The binder covers a surface made of helices and a neighbouring strand, where hydrophobic side chains lie among charged ones. That surface belongs to a RelE/ParE family toxin from a type II toxin-antitoxin system of Bacteroidia, and the binder is a nanobody of 122 residues. Every structure and every effect on binding described here comes from computation, not experiment.

The target's sequence: MKNTCKVIWSFEAVDNLDAIINWLEKNWSEKEIKKFLLKLKNQIKIIQNQPLSFPKSQFIAARKSVLSKHLTIYYNYKEESIYILSIFDSRQALQKLIK

The starting nanobody: QVQLQESGGGSVQPGGSLTLSCAASGYTSSILASGWFRQAPGKENEGVAAIKTSDGSTTYADSVKGRFTISRDNAKDTVYLRMNSLKPEDTAIYYCASSEIPSRSKVGMDYWGQGTQVTVSS

Predicted complex (target, then binder):
């Protein structure tokens, strides 16, 4: 049976992805970029198959799915659609606060 | 699933023009980025141009900047590559690709067409 859940990305989530890819392109090989993108796609597929299985955030109206040690996908599920709200990078968020 | 079909390839003399088309069918609402890639004989597949569905932003390989233009017709689920001032080194099989994430990178592409031959020779 095909997964028919739509995946909709907020502007913030698209900007987060762009920032991550740009950082990887400056600091890592194409092999590492490929690994990241495959991991991201696989995690989104897991969310699509089991959208209610991930814990809710205590502070915002969103569920969270850990992608890696430093990266977390924040999303909502409503009306048969997955809304990717942000890809949070704990290292970059701290840096923004310091500035 | 998404299916991609290229058209518009062929033979042309140096300095000529071609426009490639890439028609998408199936679950096309899942497409968040599209691109054109090419593989010349004996060379690796390289990115030519890409476009995001979200904001229409584009990227081009340095070798084609100013000569090639990527565009998208959302009503027809079709992406185009207008190729002007063609050179013999543009000879390649051109592939359309699309992604379910908003990434223009080759490694992020999920669906690929069968390819269309473009030949530029005197």
């Amino acid at each position: 049976m095909k997964n028919t859940c739509k995946v909709i990305w907020s502007f913030e989530a698209v900007d987060n992805l762009d920032a991550i890819i740009n950082w990887l392109e400056k600091n890592w090989s194409e092999k590492e970029i490929k690994k990241f993108l495959l991991k991201l796609k696989n995690q989104i597929k897991i969310i699509q198959n089991q959208p209610l299985s991930f814990p809710k955030s205590q502070f915002i109206a969103a569920r969270k799915s850990v992608l890696s040690k430093h990266l977390t996908i924040y999303y909502n599920y409503k009306e048969e659609s997955i809304y990717i709200l942000s890809i949070f990078d704990s290292r970059q968020a701290l840096q923004k606060l310091i500035k | 699933q998404v299916q991609l079909q290229e058209s518009g390839g062929g033979s042309v003399q140096p300095g000529g023009s071609l426009t490639l088309s890439c028609a998408a069918s199936g679950y096309t609402s899942s497409i968040l980025a599209s691109g054109w890639f090419r593989q010349a004989p004996g060379k690796e597949n390289e990115g030519v141009a890409a476009i995001k569905t979200s904001d229409g932003s584009t990227t081009y390989a340095d070798s084609v900047k100013g000569r090639f233009t990527i565009s998208r017709d959302n009503a027809k689920d079709t992406v185009y590559l207008r190729m002007n001032s063609l050179k013999p080194e543009d000879t390649a099989i051109y592939y359309c690709a699309s992604s379910e994430i908003p990434s223009r990178s080759k490694v992020g592409m999920d669906y690929w067409g069968q390819g269309t031959q473009v030949t530029v020779s005197s």

Residues are numbered sequentially along each chain, not by an antibody scheme. Each step makes one or more substitutions in the current lead, the best nanobody so far, and is judged against it.

Would Ser54 to Gln, in CDR2, tighten or loosen the grip on the target? Tighten it considerably, the prediction says. Serine has no steady contact, whereas glutamine forms a hydrogen bond to the backbone of the target's Trp9. The longer side chain probably brings a polar group within reach of the strand. This variant becomes the current lead.

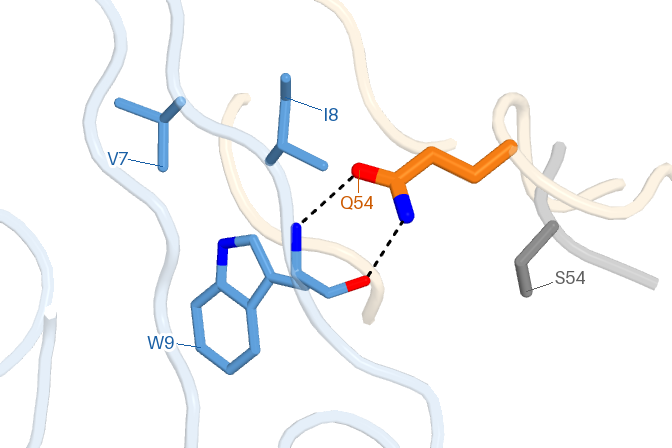
Ser54 to Gln, with the old side chain in gray, the new one in orange, and the target's Val7, Ile8 and Trp9 in blue. In every panel, a dashed line is a polar contact in that particular model; the text counts only contacts that most of the models share.

A quick check on Ser103 to Leu, in CDR3: gain, loss, or wash? A large predicted loss. Serine only grazes the target's Leu17 and Ile21. Leucine might seem a natural partner for them, but the variant cannot be placed reliably on the target. Crowding is possible, though there are no new contacts to confirm it.

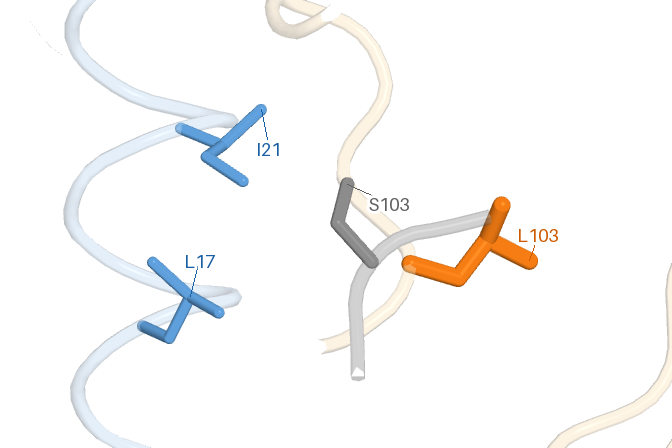
Ser103 to Leu, overlaid on the earlier design's pose beside the target's Leu17 and Ile21.

Is Leu32 to Tyr, in CDR1, deleterious to binding? Yes, it is predicted to be strongly so. Leucine brushes the target's Val7 and Trp9. Tyrosine rests against Trp9, but the nanobody shifts: its Lys52 loses both the target's Val14 and a salt bridge to Asp18, and its Gly108 loses a backbone hydrogen bond to the target's Lys41. Making room for the ring appears to cost more than it earns.

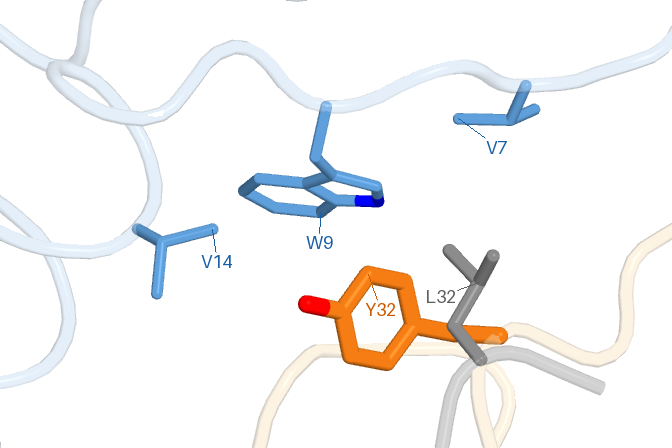
Leu32 to Tyr, with the target's Val7, Trp9 and Val14.

Does Ser105 to Gly, in CDR3, raise binding? It doesn't; predicted binding falls. Serine lightly touches the target's Glu25 and Leu37, while glycine keeps no lasting contact. Those light touches may matter, or glycine may leave the loop too flexible, and the current lead keeps serine.

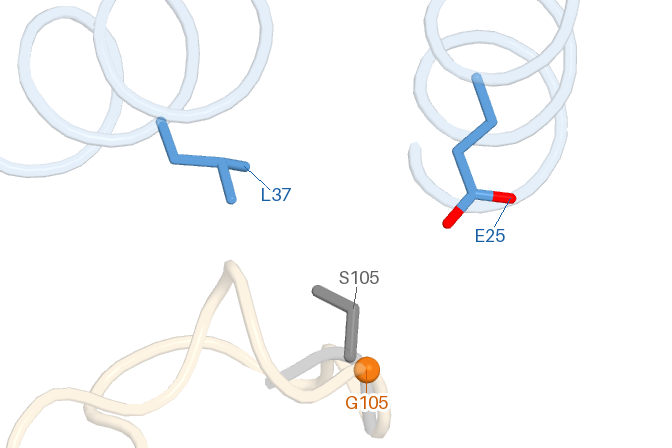
Ser105 to Gly, near the target's Glu25 and Leu37.

Would Val107 to Pro, in CDR3, strengthen or weaken the hold on the target? Weaken it greatly, as modelled. Valine lies against Glu30 and Ile33 on a target helix, and with proline no dependable arrangement of the complex emerges. Proline restricts the backbone and removes its amide hydrogen, so it may distort this stretch of loop.

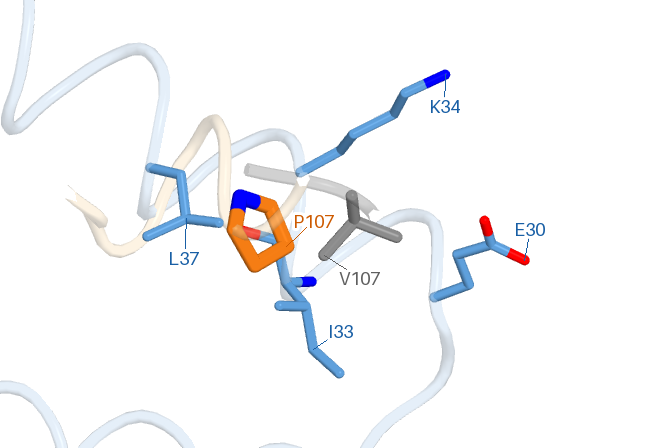
Val107 to Pro, laid onto the earlier design's pose with the target's Glu30, Ile33, Lys34 and Leu37.

Take Tyr27 to Glu and Leu32 to Ala in CDR1, with Ser99 to Ile and Glu100 to Pro in CDR3: gain, loss, or wash? A heavy computed loss. In the current lead, Tyr27 sits against the target's Thr4, Leu32 skims its Val7 and Trp9, and Ser99 and Glu100 just reach its Lys41 and Lys45, respectively. The variant's placement is too uncertain for contacts to explain the result, and no single substitution can be blamed.

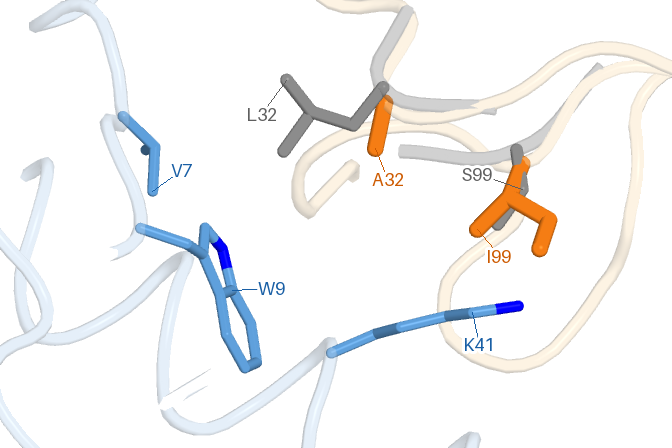
Ser99 to Ile and Leu32 to Ala, overlaid on the earlier design's pose with the target's Val7, Trp9 and Lys41.

Is Lys52 to Arg, in CDR2, harmful to binding? No; it is predicted to be advantageous. Both side chains press on the target's Val14 and form a salt bridge with its Asp18. Elsewhere, the binder's Val107 gains packing against the target's Leu37. Arginine's broad guanidinium group may meet the carboxylate more favorably, although the unchanged partners leave the reason open. Arg52 joins Gln54 in the current lead.

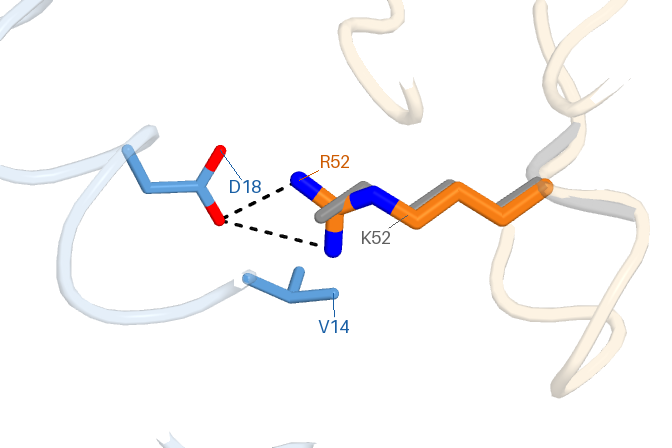
Lys52 to Arg, beside the target's Val14 and Asp18.

Does Lys106 to Arg, in CDR3, improve binding? It doesn't; computed binding is about flat. Lysine has no steady partner, while arginine forms a salt bridge with the target's Glu30. An ion pair can yield little once the cost of shedding water and fixing a flexible side chain is paid, which may be the case here. The current lead is unchanged.

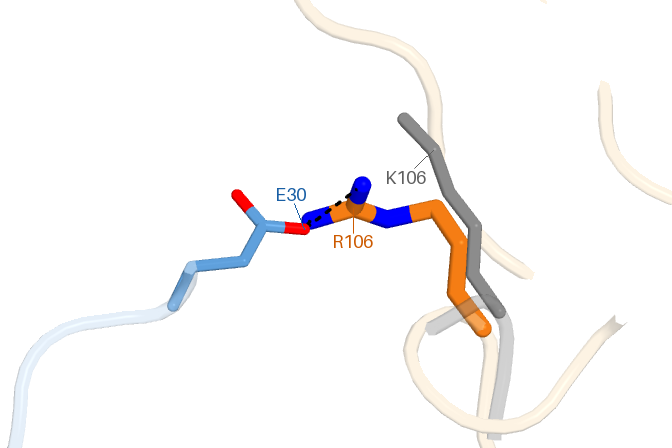
Lys106 to Arg, with the target's Glu30.

Would Arg104 to Trp, Lys106 to Arg, Val107 to Leu and Gly108 to Ala, all in CDR3, together tighten or loosen the grip? Tighten it, by prediction. Position 104 has no steady contact before or after. Arg106 pairs with the target's Glu30, and Leu107 keeps valine's packing against the target's Glu30, Ile33 and Lys34, though not Leu37. Ala108 preserves the backbone hydrogen bond to the target's Lys41, and the binder's Ser105 gains a hydrogen bond to the target's Glu25.

The loop may be better seated as a whole, but no one substitution earns the credit, and Arg106 alone is neutral. All four pass into the current lead.

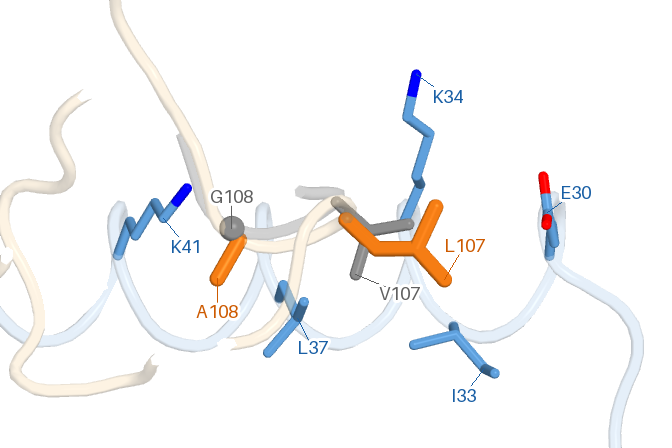
Val107 to Leu and Gly108 to Ala, with the target's Glu30, Ile33, Lys34, Leu37 and Lys41.

What of Tyr27 to Leu in CDR1, with Ser103 to Lys, Arg106 to His and Leu107 to Phe in CDR3: gain, loss, or wash? A large loss is predicted. Lys103 gains a salt bridge with the target's Asp18 and leans on its Ile21. However, Leu27 gives up a faint contact with the target's Thr4, His106 lacks the bridge to its Glu30, and Phe107 keeps its Glu30 and Lys34 but misses Ile33. The binder's Arg52 and Ser105 also lose the target's Val14 and Glu25, respectively. These scattered losses seem to outweigh what lysine adds.

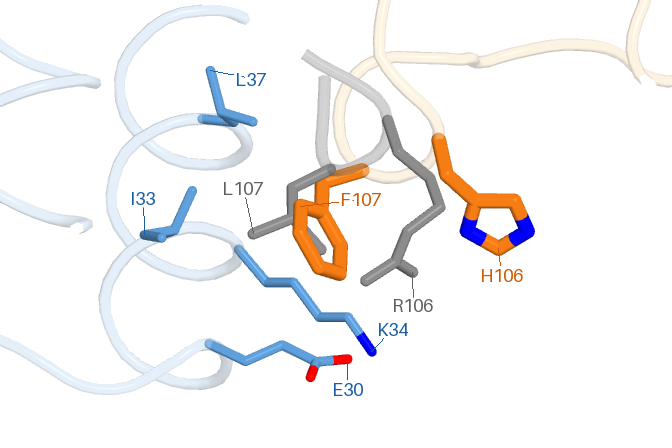
Leu107 to Phe and Arg106 to His, with the target's Glu30, Ile33, Lys34 and Leu37.

Is it deleterious to combine Arg52 to Ser in CDR2 with Ser99 to Gly, Arg106 to Lys and Leu107 to Arg in CDR3? Yes, severely, as computed. Ser52 reaches neither Val14 nor Asp18 on the target, Gly99 loses a light touch on its Lys41, and Lys106 does not hold its Glu30. Arg107 forms salt bridges with the target's Glu25 and Glu30 and still lies against Glu30 and Ile33, but leaves Lys34, while the binder's Ser105 loses its hydrogen bond. Removing the contacts at position 52 is a plausible cause, though this step does not isolate it.

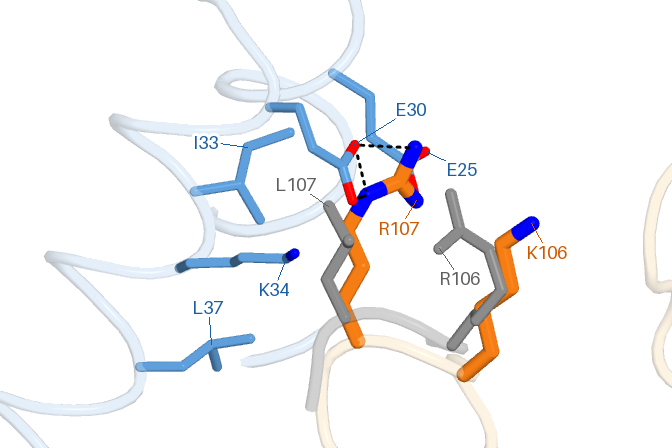
Leu107 to Arg and Arg106 to Lys, with the target's Glu25, Glu30, Ile33, Lys34 and Leu37.

Does Pro102 to Glu, in CDR3, raise binding? It doesn't; it lowers predicted binding sharply. Proline nestles against the target's Trp9, Val14 and Leu17, and glutamate keeps only the first two. The binder's Ile101 also loses Leu17, although its Ser105 picks up the target's Ile21. A carboxylate probably suits this hydrophobic patch poorly, and the loop may miss proline's rigidity.

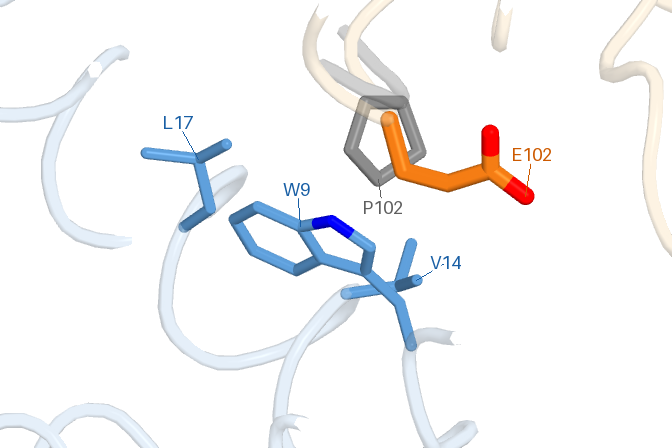
Pro102 to Glu, with the target's Trp9, Val14 and Leu17.

Would Ala108 to Pro, in CDR3, make the grip firmer or looser? Much looser, according to the prediction. The backbone hydrogen bond to the target's Lys41 survives, and proline even adds packing against its Leu37, so the contacts do not explain the result. Backbone strain is one possibility, since glycine and alanine both allow conformations that proline cannot adopt.

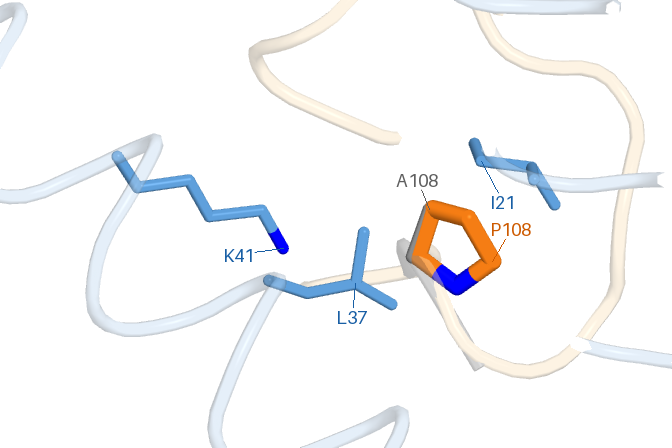
Ala108 to Pro, near the target's Ile21, Leu37 and Lys41.

Consider Ser99 to Trp, Glu100 to Asp, Ile101 to Leu and Asp110 to Asn, all in CDR3: gain, loss, or wash? A steep loss in modelled binding. Asp110 packs against the target's Lys41 and pairs with its charge, whereas neutral Asn110 hardly reaches it. Asp100 takes over both contacts, in place of glutamate's slight touch on the target's Lys45. Trp99 finds no steady partner, Leu101 trades the target's Leu17 for Leu40, and the binder's Arg52 slips off the target's Val14. A relocated salt bridge may be a poor replacement, but the four effects cannot be separated.

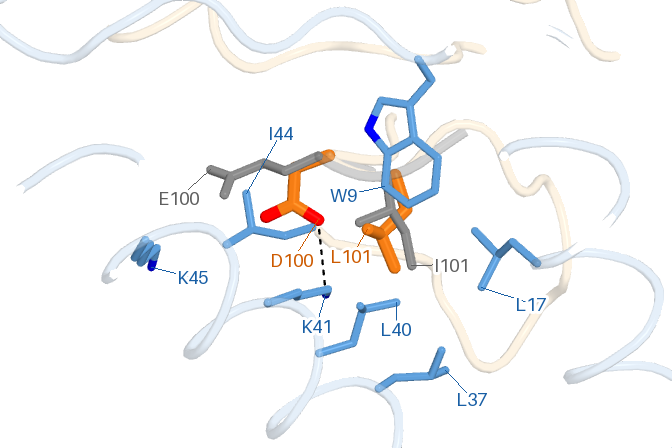
Ile101 to Leu and Glu100 to Asp, with target residues including Trp9, Leu17, Leu40, Lys41 and Lys45.

Is Ile101 to Val, in CDR3, detrimental to binding? No, it is expected to be roughly neutral. Valine keeps isoleucine's contacts with the target's Trp9, Leu17 and Lys41, and the binder's Ala108 gains packing against the target's Leu37. Both side chains are hydrophobic and branch at the beta carbon, which may be why either serves. The current lead retains isoleucine.

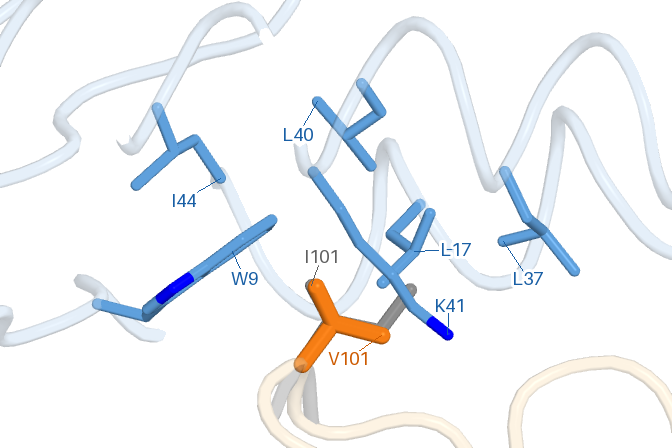
Ile101 to Val, with the target's Trp9, Leu17, Leu37, Leu40, Lys41 and Ile44.

Does binding rise with Leu32 to Ile in CDR1, Arg52 to Lys and Asp55 to Ser in CDR2, and Arg106 to Tyr in CDR3? It doesn't; it is predicted to fall. Ile32 still grazes the target's Val7 and Trp9, and Ser55 still rests on its Phe11. Lys52 keeps the target's Val14 but here lacks the bridge to Asp18, while Tyr106 offers the target's Glu30 a hydrogen bond instead of a salt bridge. The binder's Gln54 gains a hydrogen bond to the backbone of the target's Val7. The two lost ion pairs may account for the decline, and the result fits the earlier preference for arginine at position 52.

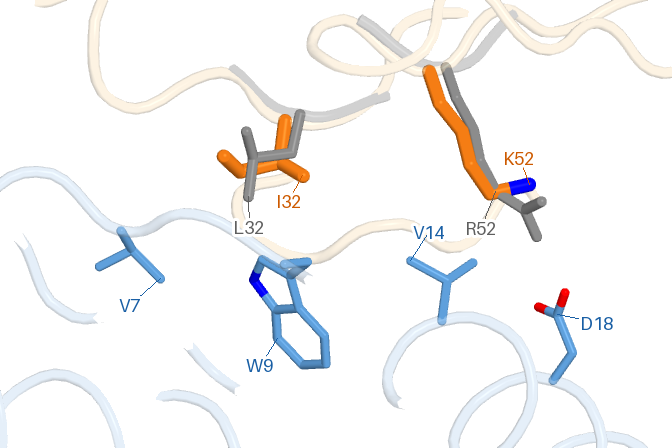
Arg52 to Lys and Leu32 to Ile, with the target's Val7, Trp9, Val14 and Asp18.

The best design overall carries Lys52 to Arg, Ser54 to Gln, Arg104 to Trp, Lys106 to Arg, Val107 to Leu and Gly108 to Ala. It is predicted to bind far better than the starting nanobody, and its interface is modelled with confidence.

Its sequence: QVQLQESGGGSVQPGGSLTLSCAASGYTSSILASGWFRQAPGKENEGVAAIRTQDGSTTYADSVKGRFTISRDNAKDTVYLRMNSLKPEDTAIYYCASSEIPSWSRLAMDYWGQGTQVTVSS

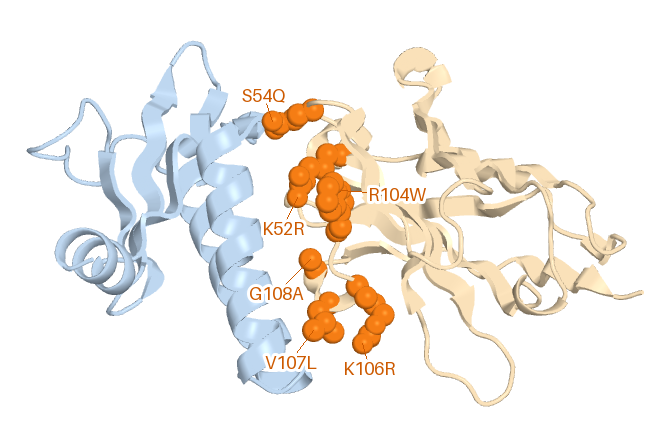
The whole final complex, with the target in pale blue, the binder in pale orange, and the side chains that differ from the start as orange spheres.

Against this target, the predictions favor compact hydrophobic contacts supported by well-placed polar ones. In CDR3, that means isoleucine or valine at 101 and proline at 102, together covering the target's Trp9, Val14 and Leu17. In CDR2, it means glutamine at 54 to reach the backbone of the target's Trp9, and arginine at 52 to engage its Val14 and Asp18. These two are the only gains traced to single substitutions.

Further along CDR3, the favored design keeps serine at 105 for the target's Glu25, an aliphatic leucine at 107 for its Glu30, Ile33 and Lys34, and a small residue at 108 plus aspartate at 110 for its Lys41. Arginine at 106 pairs with Glu30 but brings no predicted gain alone, and the support for Trp104, Leu107, Ala108 and Asp110 comes only from combined substitutions.

The predictions argue against tyrosine at binder position 32, glutamate at 102, leucine at 103, glycine at 105 and proline at 107 or 108. They also discourage trading established contacts for new salt bridges, since several variants that gain an ion pair while losing contacts elsewhere fare far worse.